Designing an antibody against a gas vesicle synthesis protein

The surface this antibody Fv covers is made of a helix, the neighbouring strands and the loops beside them. It belongs to a gas vesicle synthesis family protein from the Bacteroidota/Chlorobiota group. All structures and binding outcomes here are computed, and none has been checked by experiment.

Target sequence: MSKIITIRNTVVAFLKENVQTADVTVIRVEKSGDTWKTVSEVYEDDSFLKSMNLPPKKIRLFYAVTVDSDLEVISFSRLSTYDDSESENN

Starting design: VH: QVQLRESGPGLVKPSQTLSLTCTVSGDSSRFNAKPWNWIRQRPGRGLEWIGYILGNGITFYNPSLRSRIAISLETAKNQLSLRLSSVSAADTAIYYCARQDSRYTPGGYFTYFDFWGQGTLVTVSS VL: DIQMTQSPSSLSASVGDRVTITCRASHNISSYLNWYQQKPGKAPKLLIYAASSLQSGVPSRFSGSGSRTDFTLTISSLQPEDFAAYYCQQSYNKPYTFGQGTRLEIK

Backbone model:
């Protein structure tokens, strides 16, 4: 399995465990020194609507996940904004 | 090597809020990326997972306790805290903090608690 | 919630014995099962993760097996330091849940 595919699979598994959704797409993978910086697109149920017991709508969120050479996630954050025009390589 | 230590009052009165701190020391380079857990052990009832927090503030709580739990981080101090409200005698337990680690394989994304604090006894009594 | 049931609740054994402890999950948990050892007055210590993977620093006399719902922890030749409580724990779904424990005592 290529390194990039392994990084993507690690990030997908991490986000599915910690965001509790099946809708994860890794849209950027970038090597940075000995680490891999990634961005993923995630569709989640709107938590406000869910708490109000209203019909669910999915909202589009972006997560930055950095992985080291041992496949350990070393940082994880939700991005407040993300420009999709920068996401072309994988 | 990472080390964890729980601290807080050992005695809490019924209906009050139990408040504990876990300090992470040693190798804390992964503090922001790993889930940090609270787990308790009640007399005669074994171990119960309370919940965890990630470095970005995302929490997951055991549904059985969710209405009474607040877990938070103080990242600058490498500390996490547990607040458990409206306590009763049933909340008397040894409380542990624990680091959650994970391993990706083609067979799955396996998680486990690889480092634990020593635990702190909290007694709920009049 | 996934209920974890250990058997036996306690057992007595002698140094050198082969010991087997079982854990049954109420749902299929694939291989998402961990084993912990807890000595009196101490925190649990991870022995095995992913049903059969030995944690670093754990003696090779410990082994785990099983999948889906039925899991086994085996100690091939008991040592004096192995007398402790043992817990299984599933990591398949939240809330994570533990077995009720097995107390292993010196005969």
């Amino acid at each position: 399995m290529s390194k990039i595919i392994t990084i993507r699979n690690t990030v997908v598994a991490f986000l599915k465990e910690n965001v509790q959704t099946a809708d994860v797409t890794v849209i950027r993978v970038e090597k940075s020194g000995d680490t891999w910086k990634t961005v993923s697109e995630v569709y989640e149920d709107d938590s406000f609507l869910k708490s109000m017991n209203l019909p669910p709508k999915k909202i589009r969120l972006f997560y930055a996940v950095t992985v080291d050479s041992d496949l350990e996630v070393i940082s994880f954050s939700r991005l407040s904004t993300y420009d999709d025009s920068e996401s072309e390589n994988n | 090597q990472v080390q964890l230590r729980e601290s807080g009052p050992g005695l809490v009165k019924p209906s009050q809020t139990l408040s504990l701190t876990c300090t992470v020391s040693g190798d804390s380079s992964r503090f922001n990326a790993k889930p940090w857990n609270w787990i308790r052990q009640r007399p005669g009832r074994g171990l119960e997972w309370i919940g965890y927090i990630l470095g970005n503030g995302i929490t997951f709580y055991n549904p059985s306790l969710r209405s009474r739990i607040a877990i938070s981080l103080e990242t600058a101090k490498n500390q996490l805290s547990l607040r458990l409200s409206s306590v009763s005698a049933a909340d008397t337990a040894i409380y542990y903090c624990a680091r959650q680690d994970s391993r990706y394989t083609p067979g799955g994304y396996f998680t486990y608690f690889d480092f634990w604090g020593q635990g702190t006894l909290v007694t709920v009594s009049s | 919630d996934i209920q974890m049931t250990q058997s036996p609740s306690s057992l007595s054994a002698s140094v050198g014995d082969r010991v087997t402890i079982t854990c049954r999950a109420s749902h299929n948990i694939s291989s998402y099962l961990n084993w912990y050892q807890q000595k009196p007055g101490k925190a649990p210590k991870l022995l095995i993760y992913a049903a059969s993977s030995l944690q670093s620093g754990v003696p090779s006399r410990f082994s785990g097996s099983g999948s889906r719902t039925d899991f086994t922890l085996t100690i091939s030749s008991l040592q004096p330091e192995d007398f402790a409580a043992y817990y299984c724990q599933q990591s398949y779904n939240k809330p994570y849940t533990f077995g009720q424990g097995t107390r292993l005592e010196i005969k």

Numbering runs sequentially along each chain, not by an antibody scheme. Binder residues are marked VH or VL, and unmarked residues belong to the target. Each variant is made from, and compared with, the best design so far, called the baseline.

We begin with VH F60→L in CDR-H2. The starting design cannot be placed reliably on the target, so the phenylalanine has no assignable contacts. The variant comes out far ahead in the prediction and becomes the baseline. The leucine rests against Q20, just past the helix. A smaller, flexible side chain probably fits where the rigid ring does not.

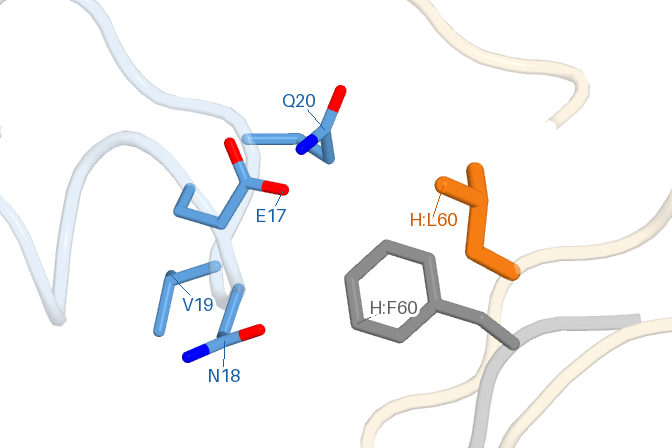
VH F60→L near target E17, N18, V19 and Q20, with the old side chain gray, the new one orange and the target's residues blue. Only one of the repeated predictions is pictured each time, with dashes for its possible hydrogen bonds; the text counts only contacts that most of the models share.

Next is VH L54→I + VH N56→Q, in the same loop. The leucine touches N18 and F76, and the asparagine touches F76. Predicted affinity is higher, and both replacements are kept. The isoleucine adds F14, while the glutamine lies along S77 and R78 and hydrogen-bonds to the R78 backbone. Its extra length plausibly brings the strand within reach, though either replacement could be responsible.

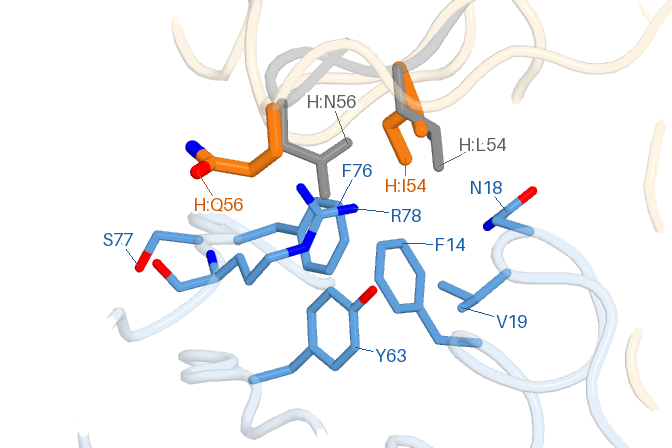
VH L54→I + VH N56→Q with target F14, N18, F76, S77 and R78.

In VH I54→L + VH Y109→F, the isoleucine starts against F14, N18 and F76, and the CDR-H3 tyrosine against A13, F14 and E17. The prediction is about level, so the baseline stays. Both new residues keep those partners, suggesting that either leucine or isoleucine serves and that the tyrosine's hydroxyl is dispensable.

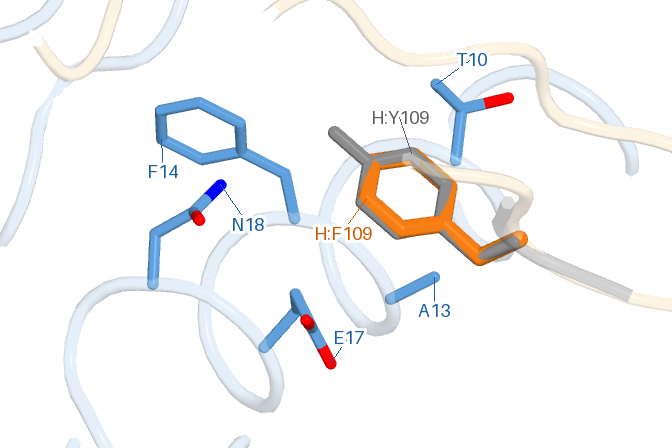
VH Y109→F with target A13, F14 and E17.

Now take VH Q56→E + VH T105→S + VL Y96→H. The glutamine holds S77 and R78, the threonine has no lasting contact, and the CDR-L3 tyrosine hydrogen-bonds to E17. This variant comes out ahead in the prediction, and all three replacements carry forward. The glutamate keeps the glutamine's contacts, the serine stays free, and the histidine only brushes E17, which VH T111 now touches. A negative charge near R78 may help, but no salt bridge appears and the credit cannot be divided.

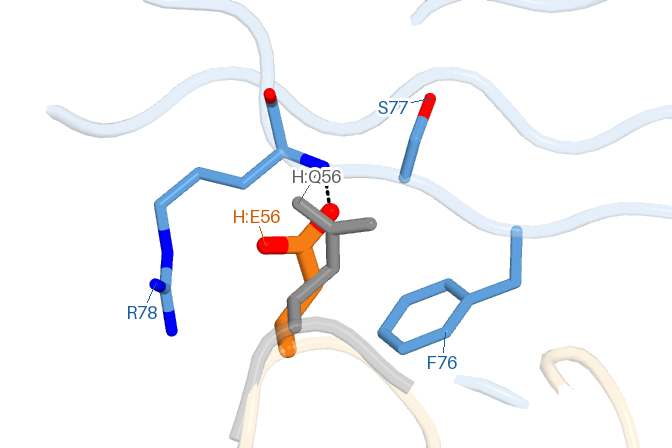
VH Q56→E with target F76, S77 and R78.

VH I54→V + VH E56→G + VH L60→N alters the CDR-H2 residues that meet F14, N18 and F76, the S77–R78 stretch, and Q20, respectively. Predicted affinity is lower. The valine misses F14, the glycine loses the strand, and the asparagine trades Q20 for a hydrogen bond to the N18 backbone. That bond apparently cannot repay the lost packing.

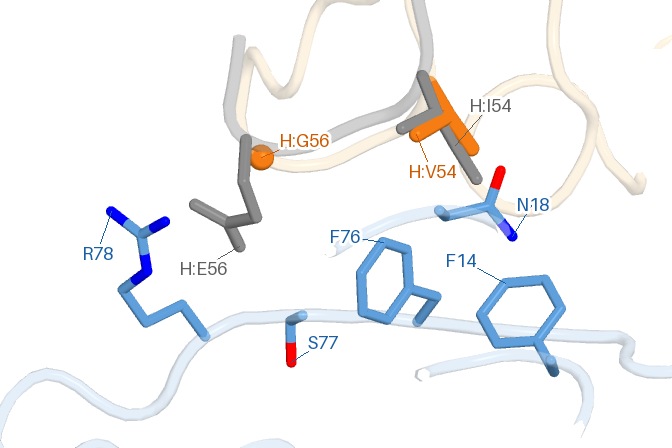
VH I54→V + VH E56→G with target F14, N18, F76, S77 and R78.

Consider VH E56→I + VH L60→I + VL K94→N. The glutamate bonds to the R78 backbone, the leucine meets Q20, and the lysine forms a salt bridge and a backbone hydrogen bond with E17. The variant falls far behind in the prediction. VH I56 spreads over Y63 and F76 through R78 without the hydrogen bond, VH I60 keeps Q20, and the asparagine abandons E17. Broader nonpolar contact seems a poor exchange for these polar anchors.

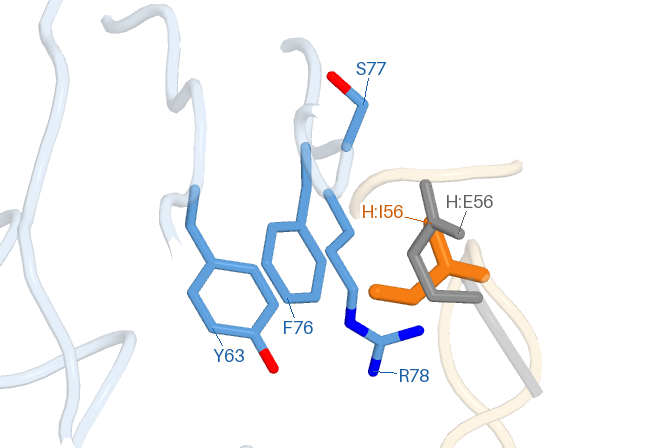
VH E56→I with target Y63, F76, S77 and R78.

In VH A33→V + VH Q100→K + VL Y32→S, the CDR-H1 alanine sits on V73, I74 and S75, the glutamine grazes E17 and N18, and the tyrosine has no stable partner. Predicted affinity is essentially unchanged, and the baseline stands. The valine swaps I74 for F76, the lysine pairs with E17, and the serine remains unengaged. The new salt bridge may be offset by losses elsewhere, including the VH Y52 bond to Q20.

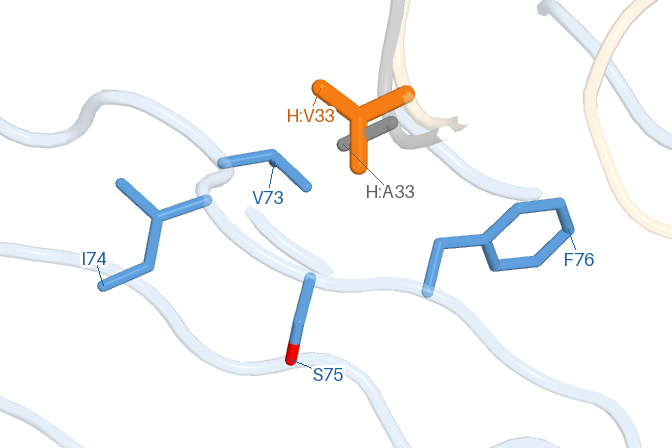
VH A33→V with target V73, I74, S75 and F76.

VH Y52→H replaces a CDR-H2 tyrosine that hydrogen-bonds to Q20 and the N18 backbone. It comes out behind in the prediction. The histidine only skims E17 and N18, and VH E56 loses its hold on the strand. The shorter ring probably cannot span the gap, and the effect seems to spread along the loop.

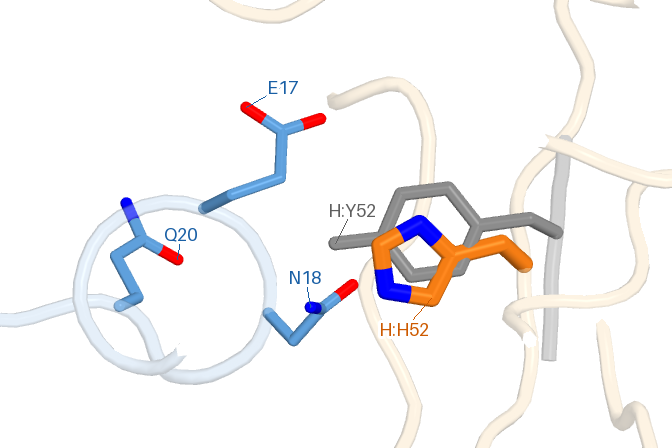
VH Y52→H with target E17, N18 and Q20.

With VH P35→G + VH D101→G, we replace a proline in faint contact with N18 and an aspartate close to the like charge of E72. Predicted affinity is lower. Neither glycine engages the target, and VH Y52 bonds to N18 but releases Q20. Added loop flexibility may cost more than removing the repulsion gains.

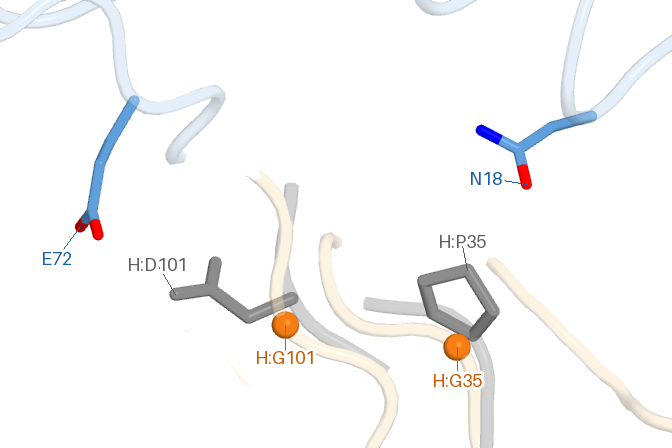
VH P35→G + VH D101→G with target N18 and E72.

VH P35→S changes only that proline at the edge of N18. The prediction hardly moves, and the baseline remains. Serine makes the same faint contact, so the proline ring itself appears unnecessary.

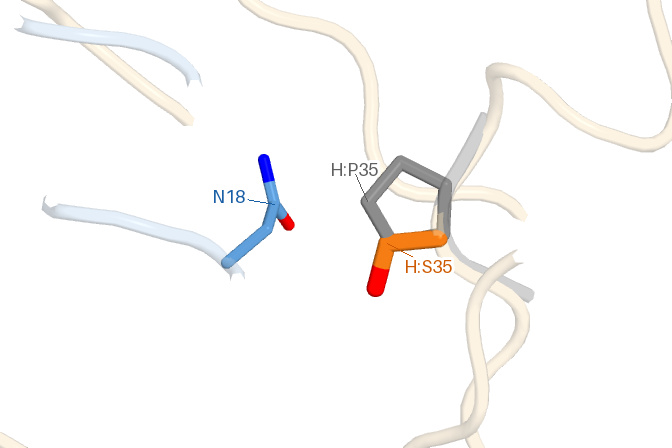
VH P35→S with target N18.

Next comes VH I58→V + VH Q100→E + VH Y109→R. The isoleucine nestles among V19, Y63 and F76, the glutamine grazes E17 and N18, and the tyrosine covers A13, F14 and E17. Predicted affinity is much lower. No reliable complex emerges, so there are no new contacts to read. Lost hydrophobic packing and an acid placed near E17 are both possible causes.

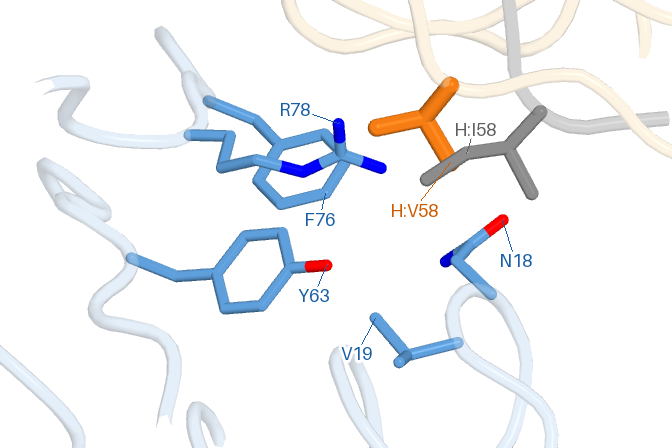
VH I58→V with target V19, Y63 and F76.

VH A33→V now appears alone, at the alanine facing V73, I74 and S75. It finishes level in the prediction and is not adopted. The valine again exchanges I74 for F76, while VH R30 loses packing against E72 and VH Y52 loses Q20. The extra bulk seems merely to redistribute contact.

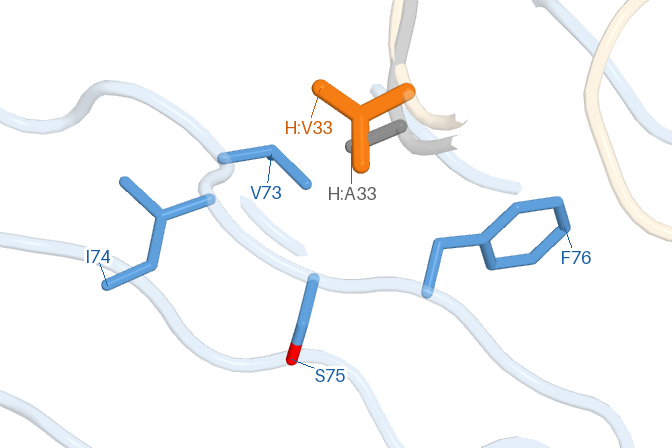
VH A33→V with target V73, I74, S75 and F76.

VH A33→V + VH I54→V + VH E56→G changes the residues over V73 through S75, over F14, N18 and F76, and over S77 and R78. The variant lands far behind in the prediction. VH V33 keeps the alanine's partners, but VH V54 retains only F76, the glycine has no steady partner, and the VH K34 salt bridge to E72 disappears. Since VH A33→V alone is neutral, the shortened CDR-H2 pair is the likely cause, as in its earlier appearance.

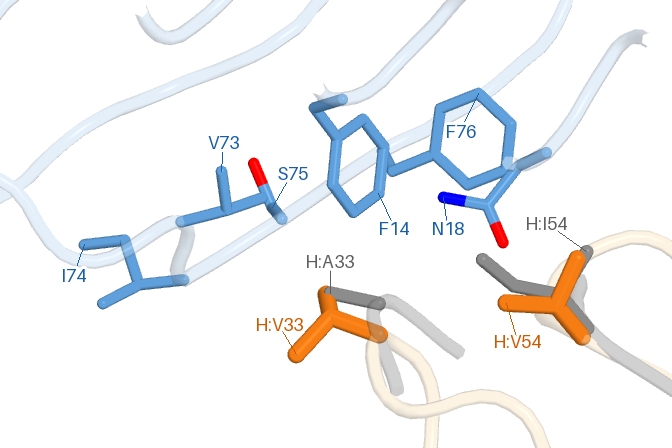
VH A33→V + VH I54→V with target F14, N18 and V73 through F76.

VH A33→V + VH G57→E combines the same alanine on V73 through S75 with a glycine that has no regular contact. Predicted affinity is lower. The valine adds F76 and the glutamate forms a salt bridge with R78, yet VH E56 slips off S77. Comparison with VH A33→V alone points to the glutamate, perhaps because the loop needs glycine's backbone freedom.

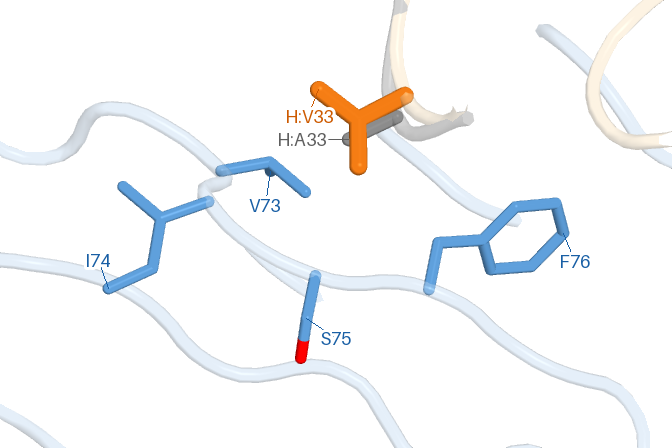
VH A33→V with target V73, I74, S75 and F76.

In VH I58→Y + VL K94→H, the isoleucine occupies the V19, Y63 and F76 patch, and the lysine holds E17. The prediction puts this variant far behind. The tyrosine keeps the patch and adds hydrogen bonds to Y63 and R78, but the histidine scarcely reaches E17 or Q20. Losing the salt bridge is a plausible cause, though the larger ring may also fit poorly.

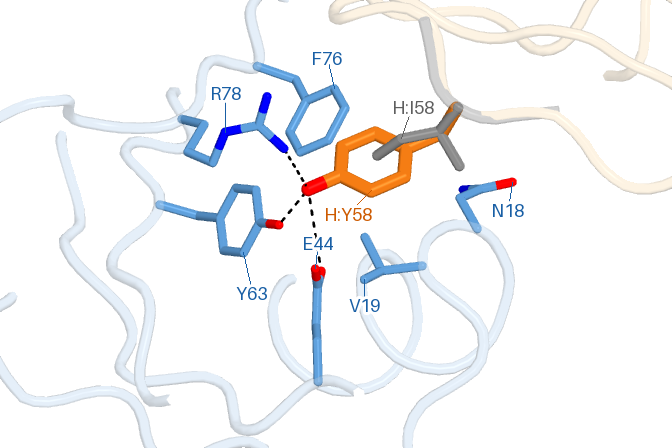
VH I58→Y with target V19, Y63, F76 and R78.

VH I58→W + VH Y104→K replaces that same isoleucine and a CDR-H3 tyrosine that lies on T6, N9 and T10, hydrogen-bonding to N9. Predicted affinity drops sharply. The tryptophan covers the patch and reaches R78, while VH E56 loses the strand. The lysine touches N9, T10 and A13 without the hydrogen bond. Crowding in CDR-H2 and a weaker hold on the helix may both contribute.

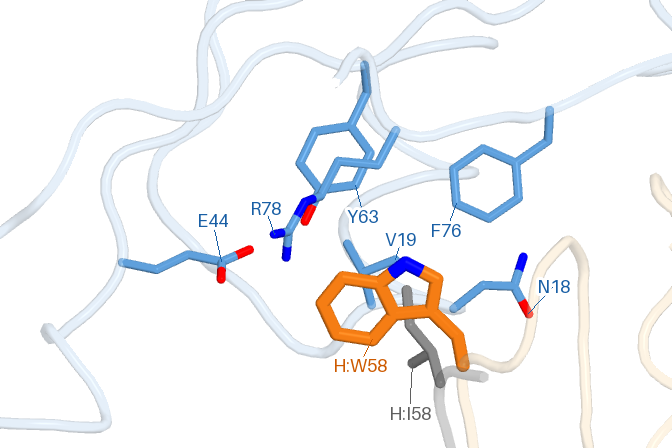
VH I58→W with target V19, Y63, F76 and R78.

Now consider VH R30→Y + VH P35→I + VH Y109→E. The CDR-H1 arginine forms salt bridges with D68 and E72 and leans on I74, the proline skims N18, and the tyrosine covers A13, F14 and E17. The variant comes out far behind in the prediction. It has no dependable placement, but removing a cation from an acidic loop and putting an acid beside E17 are both chemically unpromising.

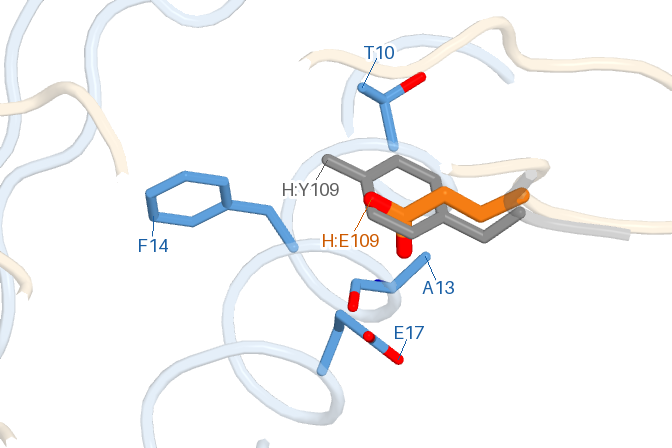
VH Y109→E with target T10, A13, F14 and E17, the variant laid onto the earlier design's pose.

VH R30→N + VH Y109→P again replaces the arginine at D68 and E72 and the tyrosine on the helix. Predicted affinity is far lower. The asparagine keeps I74 and hydrogen-bonds to E72 but forms no salt bridge, and the proline touches only E17. VH Y104 shifts toward A13 and F14, giving up T6 and its N9 bond. Lost charge pairing and lost aromatic cover could each explain the result.

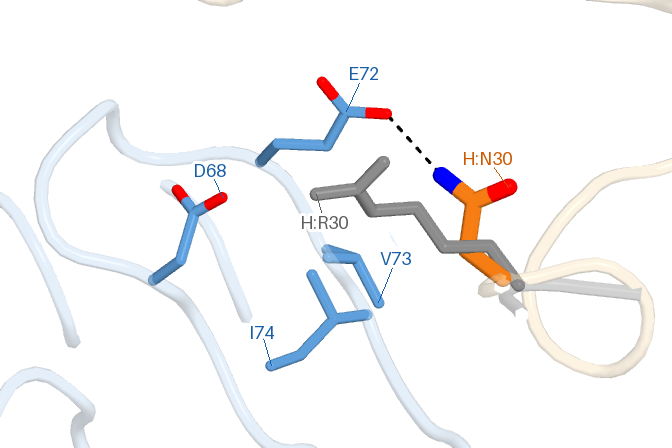
VH R30→N with target D68, E72, V73 and I74.

The best design overall carries VH F60→L + VH L54→I + VH N56→E + VH T105→S + VL Y96→H. It is far ahead of the start in the prediction, with a confidently modelled interface.

Final design: VH: QVQLRESGPGLVKPSQTLSLTCTVSGDSSRFNAKPWNWIRQRPGRGLEWIGYIIGEGITLYNPSLRSRIAISLETAKNQLSLRLSSVSAADTAIYYCARQDSRYSPGGYFTYFDFWGQGTLVTVSS VL: DIQMTQSPSSLSASVGDRVTITCRASHNISSYLNWYQQKPGKAPKLLIYAASSLQSGVPSRFSGSGSRTDFTLTISSLQPEDFAAYYCQQSYNKPHTFGQGTRLEIK

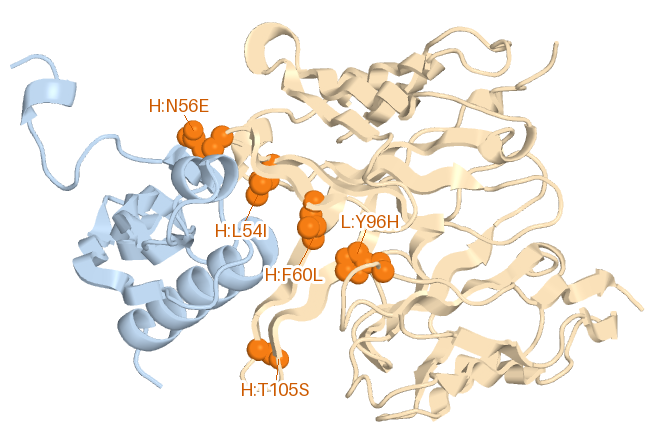
The final complex, with the target pale blue, the binder pale orange and the side chains that differ from the start as orange spheres.

What does this target want? The predictions favor medium aliphatic side chains in CDR-H2: leucine at VH 60 against Q20, isoleucine or leucine at VH 54 against F14 and F76, and isoleucine at VH 58 among V19, Y63 and F76. Around them they favor polar residues with reach: VH Y52 for N18 and Q20, and glutamate or glutamine at VH 56 for the R78 backbone. The helix is best covered by the aromatic rings at VH 104 and VH 109. Positive charges suit the acidic sites, with VH R30 at D68 and E72, VH K34 at E72, and VL K94 at E17.

The predictions disfavor phenylalanine at VH 60, histidine at VH 52, shortening VH 54 and VH 56 together, and glutamate at VH 57. Variants that put large rings at VH 58, remove the CDR-H3 aromatics, or neutralize VH R30 or VL K94 also fare badly, though always alongside other replacements. An added salt bridge or hydrogen bond is no assurance of higher predicted affinity when existing contacts give way.